The target is an electron transfer flavoprotein alpha/beta-subunit N-terminal domain-containing protein from Pseudomonadota.

Target sequence: MKKQILVIAKCNKVEALRVGVGLTLLNDAVQIDVLGGIEDSPEIREQLEVVDFAEIPYALLDESASAYSRLAADVLRADVVYVI

Starting nanobody, numbered sequentially along the chain: QVQLVESGGGLVQAGGSLRLSCAASGRTSGILLMGWFRQAQGKEREFVATIKLNLDKTYYTNSVKGRFTISRDDATNTVYLQMNSLKPEDTAIYYCAAAEIVNLSAISRTSLYDYWGQGTQVTVSS

Modelled complex:
Amino acid sequence: MKKQILVIAKCNKVEALRVGVGLTLLNDAVQIDVLGGIEDSPEIREQLEVVDFAEIPYALLDESASAYSRLAADVLRADVVYVI
Amino acid sequence: QVQLVESGGGLVQAGGSLRLSCAASGRTSGILLMGWFRQAQGKEREFVATIKLNLDKTYYTNSVKGRFTISRDDATNTVYLQMNSLKPEDTAIYYCAAAEIVNLSAISRTSLYDYWGQGTQVTVSS
């Protein structure tokens, strides 16, 4: 049975996106939640295109109550959580 | 907390065109997908098209490819569906939908979308 992996992108968002993609190579289901916004940079855009190609689900979560509720639900569904 | 309002529906002859609009208001900063579903009388709501707002990438159900175009206005949180070469089988209530998560394997599923409009009727006469 596949593990459900949540990658929380907090501090190093480029690396979090890379890790998320790499984790799918191990046949596990990955979701990425990006906290606190994301810079519109060529490097971030490139990584999001790789995430799209890999068909990894993701959300860009602001600091609202509803975004935190989504994060909490995602954590409860996950078998493994990485915070990067 | 997000409200979606559709407009632009109506009656049109086969072969004609309509443009639907969907304006999003409220707390929209987390919305990553906006798109359209439709529901014909007696049928389930089906995927039509969606646009991924962060990369401007578009996705269509096969029956509308080449005839319908989804687009957006960056300044106004408004998404459009240009419907050309309309056929009687396009008759349906068209619903705007929006999602806070991108999941491309589920892009055609109603369960992916968090917010829905009230619908606008499109009727194509022969």

All structures and outcomes here are computed predictions that have not been tested by experiment.

What does p.Asn54Thr/p.Lys57Arg do in the nanobody's CDR2?

Prediction: The calculation favors this mutant, which becomes the best design so far. Thr54 keeps the hydrogen bond that asparagine made to the target's Tyr58. Lys57 had no stable partner, whereas Arg57 forms a salt bridge with the target's helical Glu49, against which the binder's Leu55 now settles. Arginine's longer reach may help, though the swaps are only tested together.

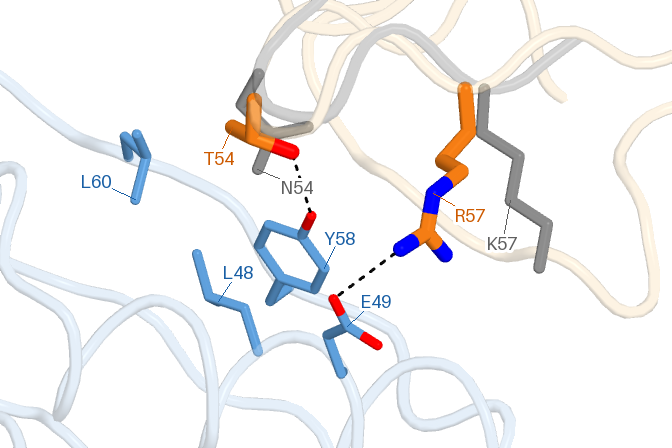
The p.Asn54Thr/p.Lys57Arg swaps near the target's Leu48, Glu49 and Tyr58, with old side chains gray, new ones orange and target residues blue. Here and below, any dashes link polar atoms that lie close in one sampled model; a bond that most other predictions lack is treated as absent in the text.

How does p.Ser29Gly/p.Lys52Arg compare with that design?

Prediction: It is expected to reduce affinity sharply. In CDR1, glycine gives up serine's hydrogen bond to the target's Asp62. In CDR2, Arg52 retains lysine's salt bridge to the target's Asp52 but rests against Tyr58 instead, hydrogen bonding to it. The missing hydroxyl or the bulkier cation could be responsible.

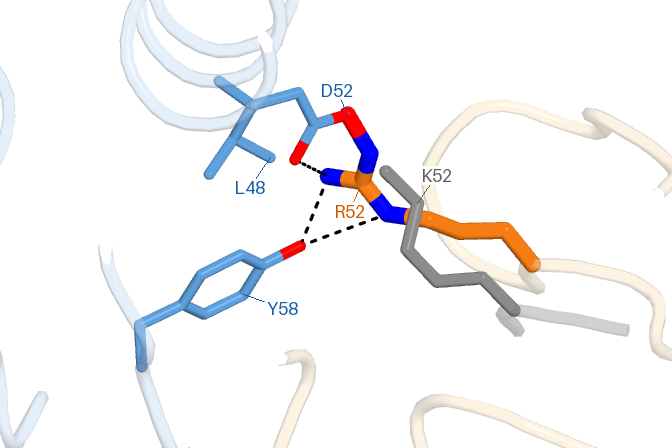
The p.Lys52Arg swap with the target's Leu48, Asp52 and Tyr58.

What about p.Ile101Glu/p.Ser105Tyr in CDR3?

Prediction: The pair is predicted to be deleterious. Ile101 lay against the target's Pro57 and Arg70, and glutamate trades that packing for a salt bridge to Arg70. Tyr105 leans on and hydrogen bonds to the target's Glu55, which serine only grazed. The new polar contacts may not repay the lost hydrophobic one.

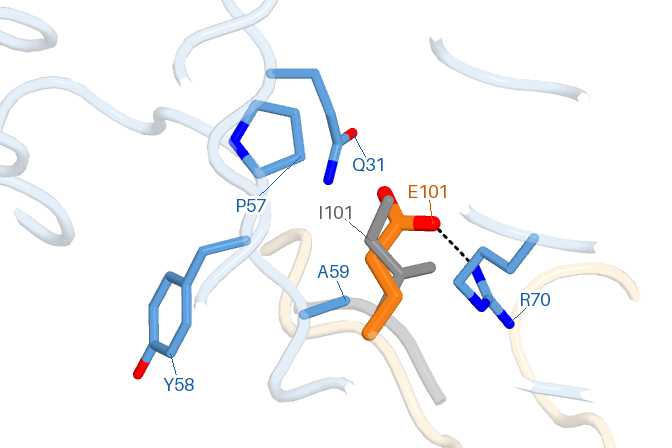
The p.Ile101Glu swap with the target's Pro57, Tyr58 and Arg70.

What happens with p.Ile101Thr/p.Val102Ser?

Prediction: This mutant is disfavored by the calculation. Thr101 hydrogen bonds to the target's Arg70 but leaves Pro57. Ser102 preserves valine's backbone hydrogen bond and side-chain contact with the target's Tyr58, which the binder's Lys52 now also engages. Two small polar side chains probably cover this nonpolar patch less well.

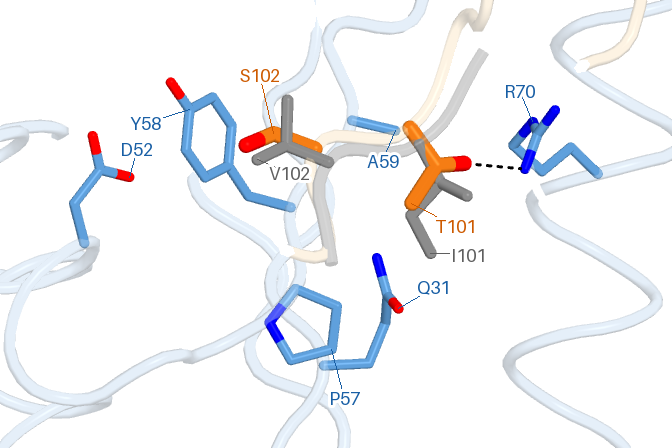
The p.Ile101Thr/p.Val102Ser swaps with the target's Pro57, Tyr58 and Arg70.

And p.Ile101Glu/p.Val102Phe, at the same positions?

Prediction: A large loss of affinity is expected. Ile101 and Val102 sat against the target's Pro57, Tyr58 and Arg70, but the mutant cannot be placed reliably on the target, so its contacts are unknown. A charge beside a large ring may be hard to accommodate here.

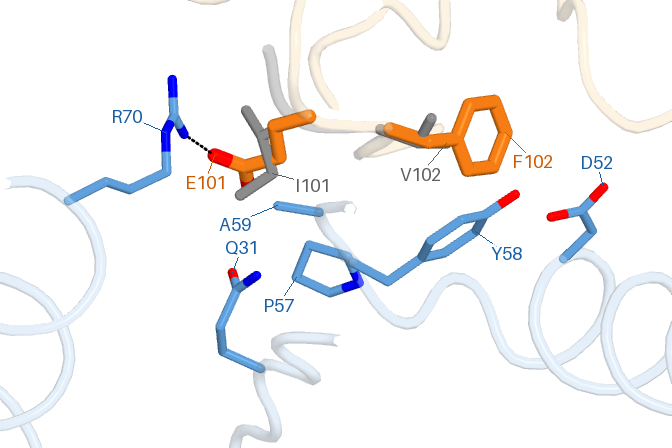
The p.Ile101Glu/p.Val102Phe swaps with the target's Pro57, Tyr58 and Arg70.

How does the single CDR2 swap p.Tyr59Val fare?

Prediction: It is predicted to be deleterious. The binder's Tyr59 only brushes the target's Asp52, and valine makes no lasting contact. So small a change hardly explains the result, though the ring might support neighboring binder side chains.

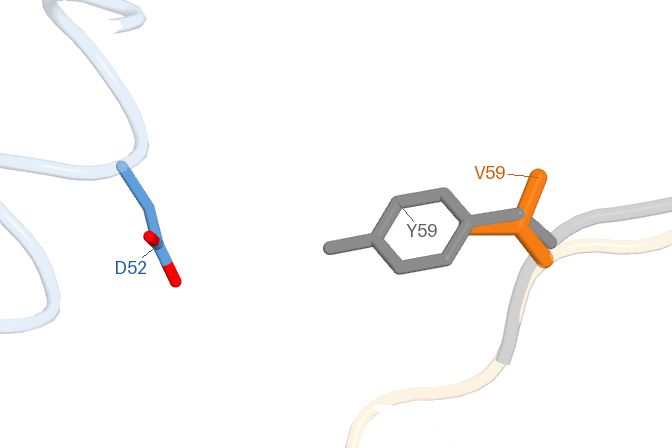
The p.Tyr59Val swap beside the target's Asp52.

What comes of p.Ser29Asn/p.Leu32Val in CDR1?

Prediction: The effect is predicted to be about neutral, and the best design so far stays unchanged. Asparagine takes over serine's hydrogen bond to the target's Asp62. Leu32 spanned the target's strand residues Tyr58, Ala59 and Leu60, while the shorter valine reaches only Leu60. A smaller hydrophobic group seems tolerable, at least alongside Asn29.

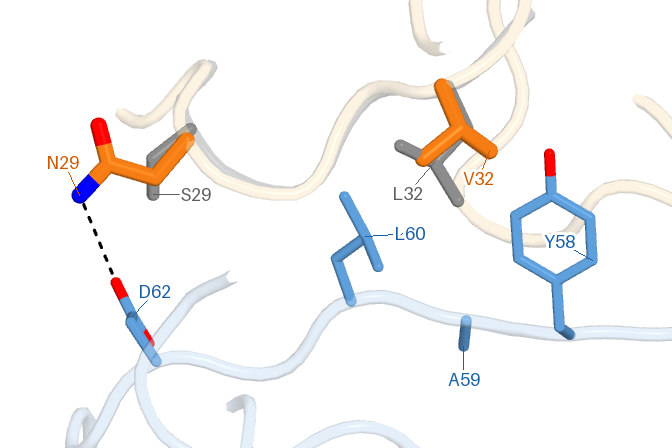
The p.Ser29Asn/p.Leu32Val swaps with the target's Tyr58, Ala59, Leu60 and Asp62.

What does p.Ser105Arg do?

Prediction: This swap is expected to enhance affinity and is carried forward into the best design so far. Serine scarcely reached Glu55, in a target loop. Arginine lies along it and forms a salt bridge, suggesting that length and positive charge suit this acidic spot.

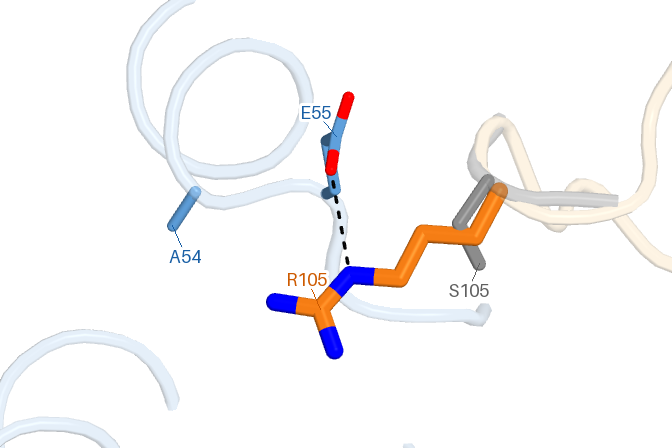
The p.Ser105Arg swap near the target's Ala54 and Glu55.

What if that position changes again, with p.Arg105Gln?

Prediction: The calculation disfavors it. Glutamine still rests on the target's Glu55, but a neutral hydrogen bond replaces the salt bridge. Since the packing survives, charge is the likely source of arginine's advantage.

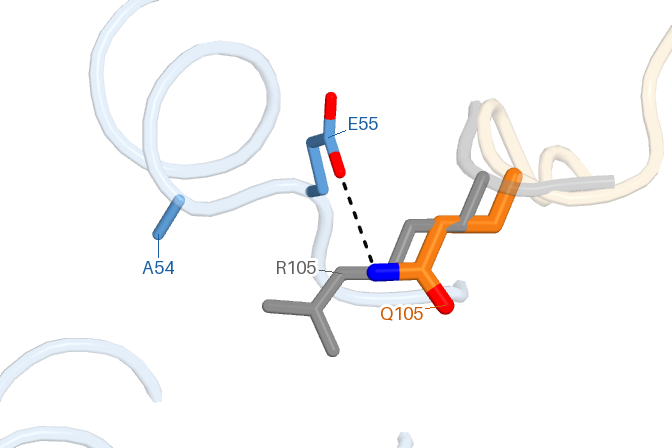
The p.Arg105Gln swap near the target's Ala54 and Glu55.

How does p.Val102Tyr play out?

Prediction: It is predicted to be strongly deleterious. Tyr102 keeps the backbone hydrogen bond and packing with the target's Tyr58 and also presses on Asp52. The binder's Lys52 gains contact with that tyrosine, and its Arg57 with that aspartate. However, the binder's Leu55, Leu104 and Arg105 lose their packing on the target's Arg45, Asp52 and Glu55, respectively. The ring appears to displace its neighbors.

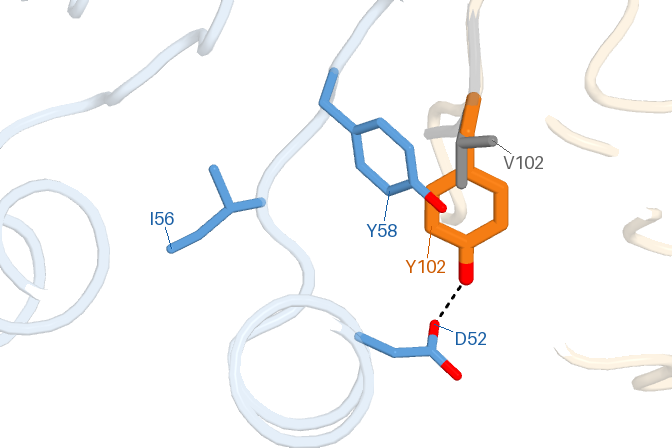
The p.Val102Tyr swap with the target's Asp52, Ile56 and Tyr58.

What is the effect of p.Ser29Leu/p.Tyr59Glu?

Prediction: Modelled affinity falls steeply. Leu29 touches the target's Asp62 but cannot replace serine's hydrogen bond. Glu59 loses tyrosine's light contact with the target's Asp52 and brings negative charge toward an acidic helix. Either mismatch could contribute.

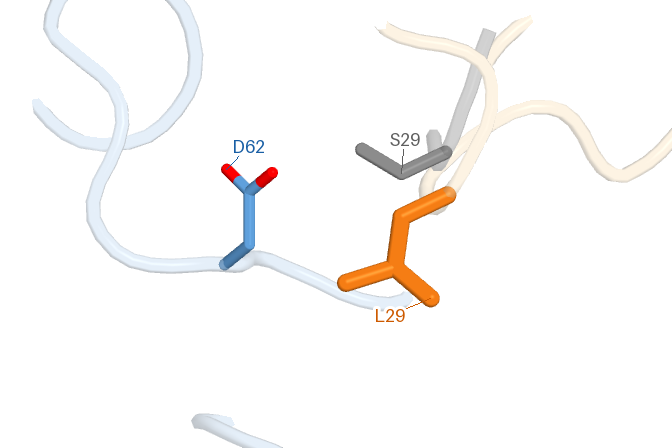
The p.Ser29Leu swap beside the target's Asp62.

Where does p.Val102Ser/p.Leu104Val lead?

Prediction: This mutant is expected to reduce affinity. Ser102 again holds on to the target's Tyr58, while Val104 touches the target's Glu55 instead of leucine's partner, Asp52. The binder's Leu55, Arg57 and Tyr59 pick up contacts with that aspartate, and Leu55 leaves the target's Arg45. Shrinking both CDR3 side chains may let the interface slip into a poorer fit.

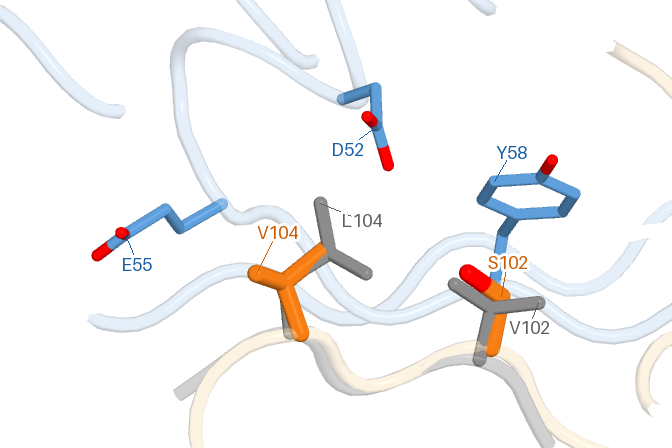
The p.Val102Ser/p.Leu104Val swaps with the target's Asp52, Glu55 and Tyr58.

What about p.Arg27Tyr/p.Leu104Lys?

Prediction: The calculation strongly disfavors it and finds no dependable binding arrangement. In CDR1, Arg27 had a salt bridge to the target's Asp62 and lay against Ser64, and tyrosine lacks the charge for that bridge. Lysine replaces the leucine that rested on the target's Asp52. The cost cannot be divided between the swaps.

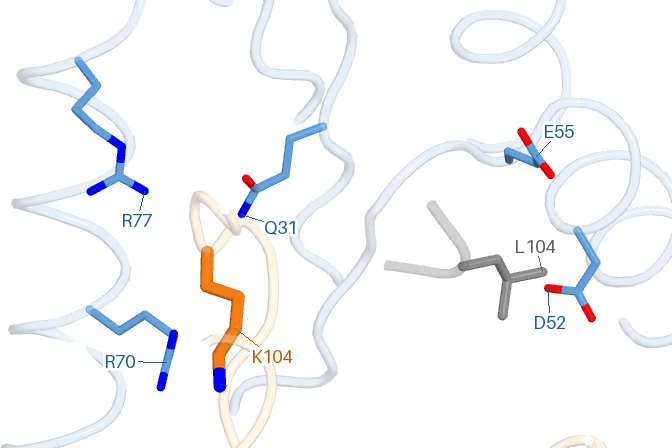
The p.Leu104Lys swap, laid onto the earlier design's pose, with the target's Asp52 and Glu55.

How does p.Ser29Ala/p.Leu104Phe turn out?

Prediction: It is predicted to be highly deleterious. Alanine drops the hydrogen bond to the target's Asp62, while Phe104 packs on the target's Asp52 as leucine did. The binder's Lys52 gains contact with the target's Tyr58, and the binder's Leu55 parts from the target's Arg45. The lost hydrogen bond is a recurring suspect, but the ring's bulk may also matter.

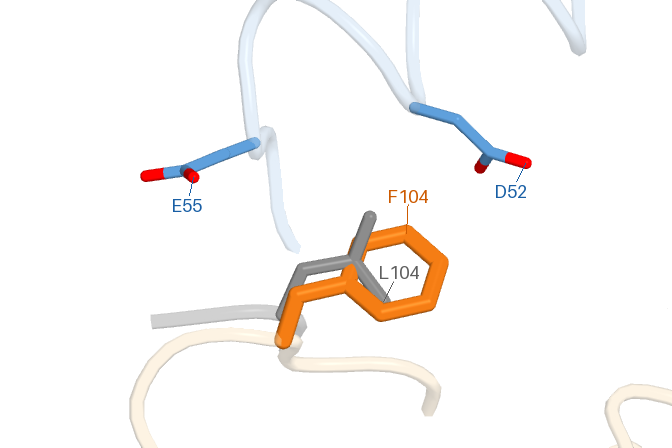
The p.Leu104Phe swap with the target's Asp52 and Glu55.

What follows from p.Leu32Pro/p.Arg105His?

Prediction: Affinity is expected to drop substantially. Pro32 keeps the target's Leu60 but loses Tyr58 and Ala59. His105 still touches the target's Glu55, with a hydrogen bond in place of the salt bridge, and the binder's Arg57 adds a bridge to the target's Asp52. Valine at 32 lost the same contacts in a neutral mutant, so proline's backbone constraint or the lost charge at 105 are likelier causes.

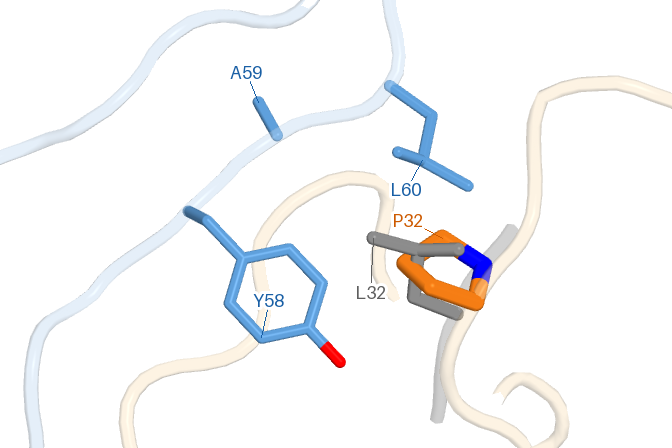
The p.Leu32Pro swap with the target's Tyr58, Ala59 and Leu60.

What does p.Leu104Ile/p.Asp114Asn do in CDR3?

Prediction: The calculation disfavors the pair. Isoleucine only skims the target's Asp52, where leucine packed, and Asn114 gives up aspartate's salt bridge to the target's Arg70. The binder's Arg57 gains a bridge to the target's Asp52, apparently too little to offset the changes in shape and charge.

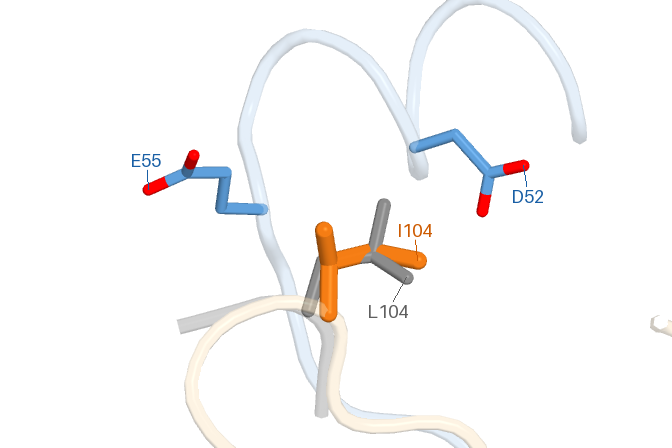
The p.Leu104Ile swap with the target's Asp52 and Glu55.

How does p.Met34Val/p.Ile101Leu fare?

Prediction: It is predicted to be beneficial, and both swaps are kept. Position 34 in CDR1 has no steady target contact with either residue. Ile101 sits only loosely against the target in the best design so far, whereas Leu101 packs on the target's Gln31, Pro57 and Tyr58. The binder's Arg57 gains a salt bridge to the target's Asp52, while the binder's Lys52 keeps its bridge there but loses its packing. Leucine's shape plausibly fits better, although Val34 could help indirectly.

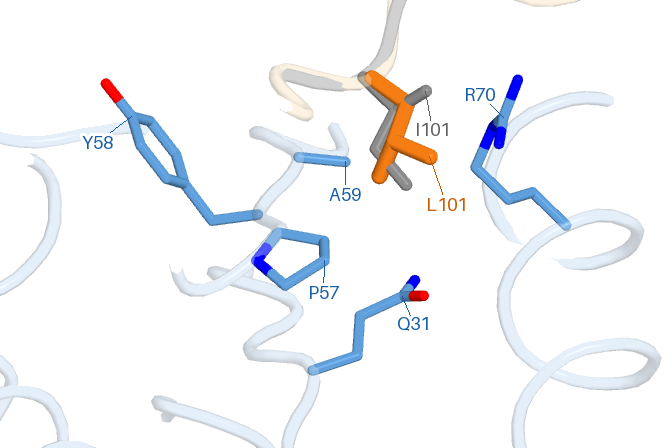
The p.Ile101Leu swap with the target's Gln31, Pro57 and Tyr58.

The best design overall is p.Met34Val/p.Asn54Thr/p.Lys57Arg/p.Ile101Leu/p.Ser105Arg. The calculation favors it strongly over the starting nanobody and models its interface with confidence.

Final sequence: QVQLVESGGGLVQAGGSLRLSCAASGRTSGILLVGWFRQAQGKEREFVATIKLTLDRTYYTNSVKGRFTISRDDATNTVYLQMNSLKPEDTAIYYCAAAELVNLRAISRTSLYDYWGQGTQVTVSS

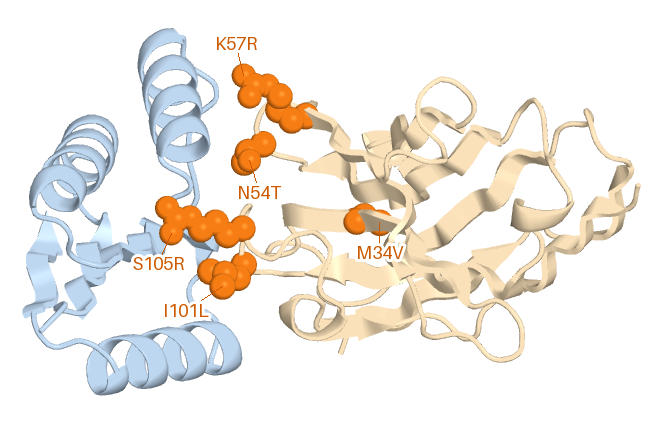
The whole final complex, with the target pale blue, the binder pale orange and side chains that differ from the start as orange spheres.

So what does this target want from a binder? Around the target's Pro57 to Leu60, the predictions favor medium-sized aliphatic side chains: Leu32, Leu101 and Val102, the last also pairing its backbone with the target's Tyr58. The binder's Thr54 adds a hydrogen bond to that tyrosine. On the target's helix, the binder's Leu55 covers Arg45, Leu48 and Glu49, and its Leu104 rests on Asp52.

Around this packing, the predictions favor complementary charges. The binder's Lys52, Arg57 and Arg105 meet the acidic stretch formed by the target's Glu49, Asp52 and Glu55, while the binder's Glu100 and Asp114 pair with the target's Arg70. Binder position 29 seems to need a small hydrogen-bond donor, serine or asparagine, for the target's Asp62.

The clearest things to avoid in the binder, each disfavored as a single swap, are a bulky tyrosine at 102, a neutral glutamine at 105 and trimming Tyr59 to valine. Paired swaps also caution, less firmly, against polar residues at 101 or 102, losing the donor at 29, proline at 32 and replacing Leu104.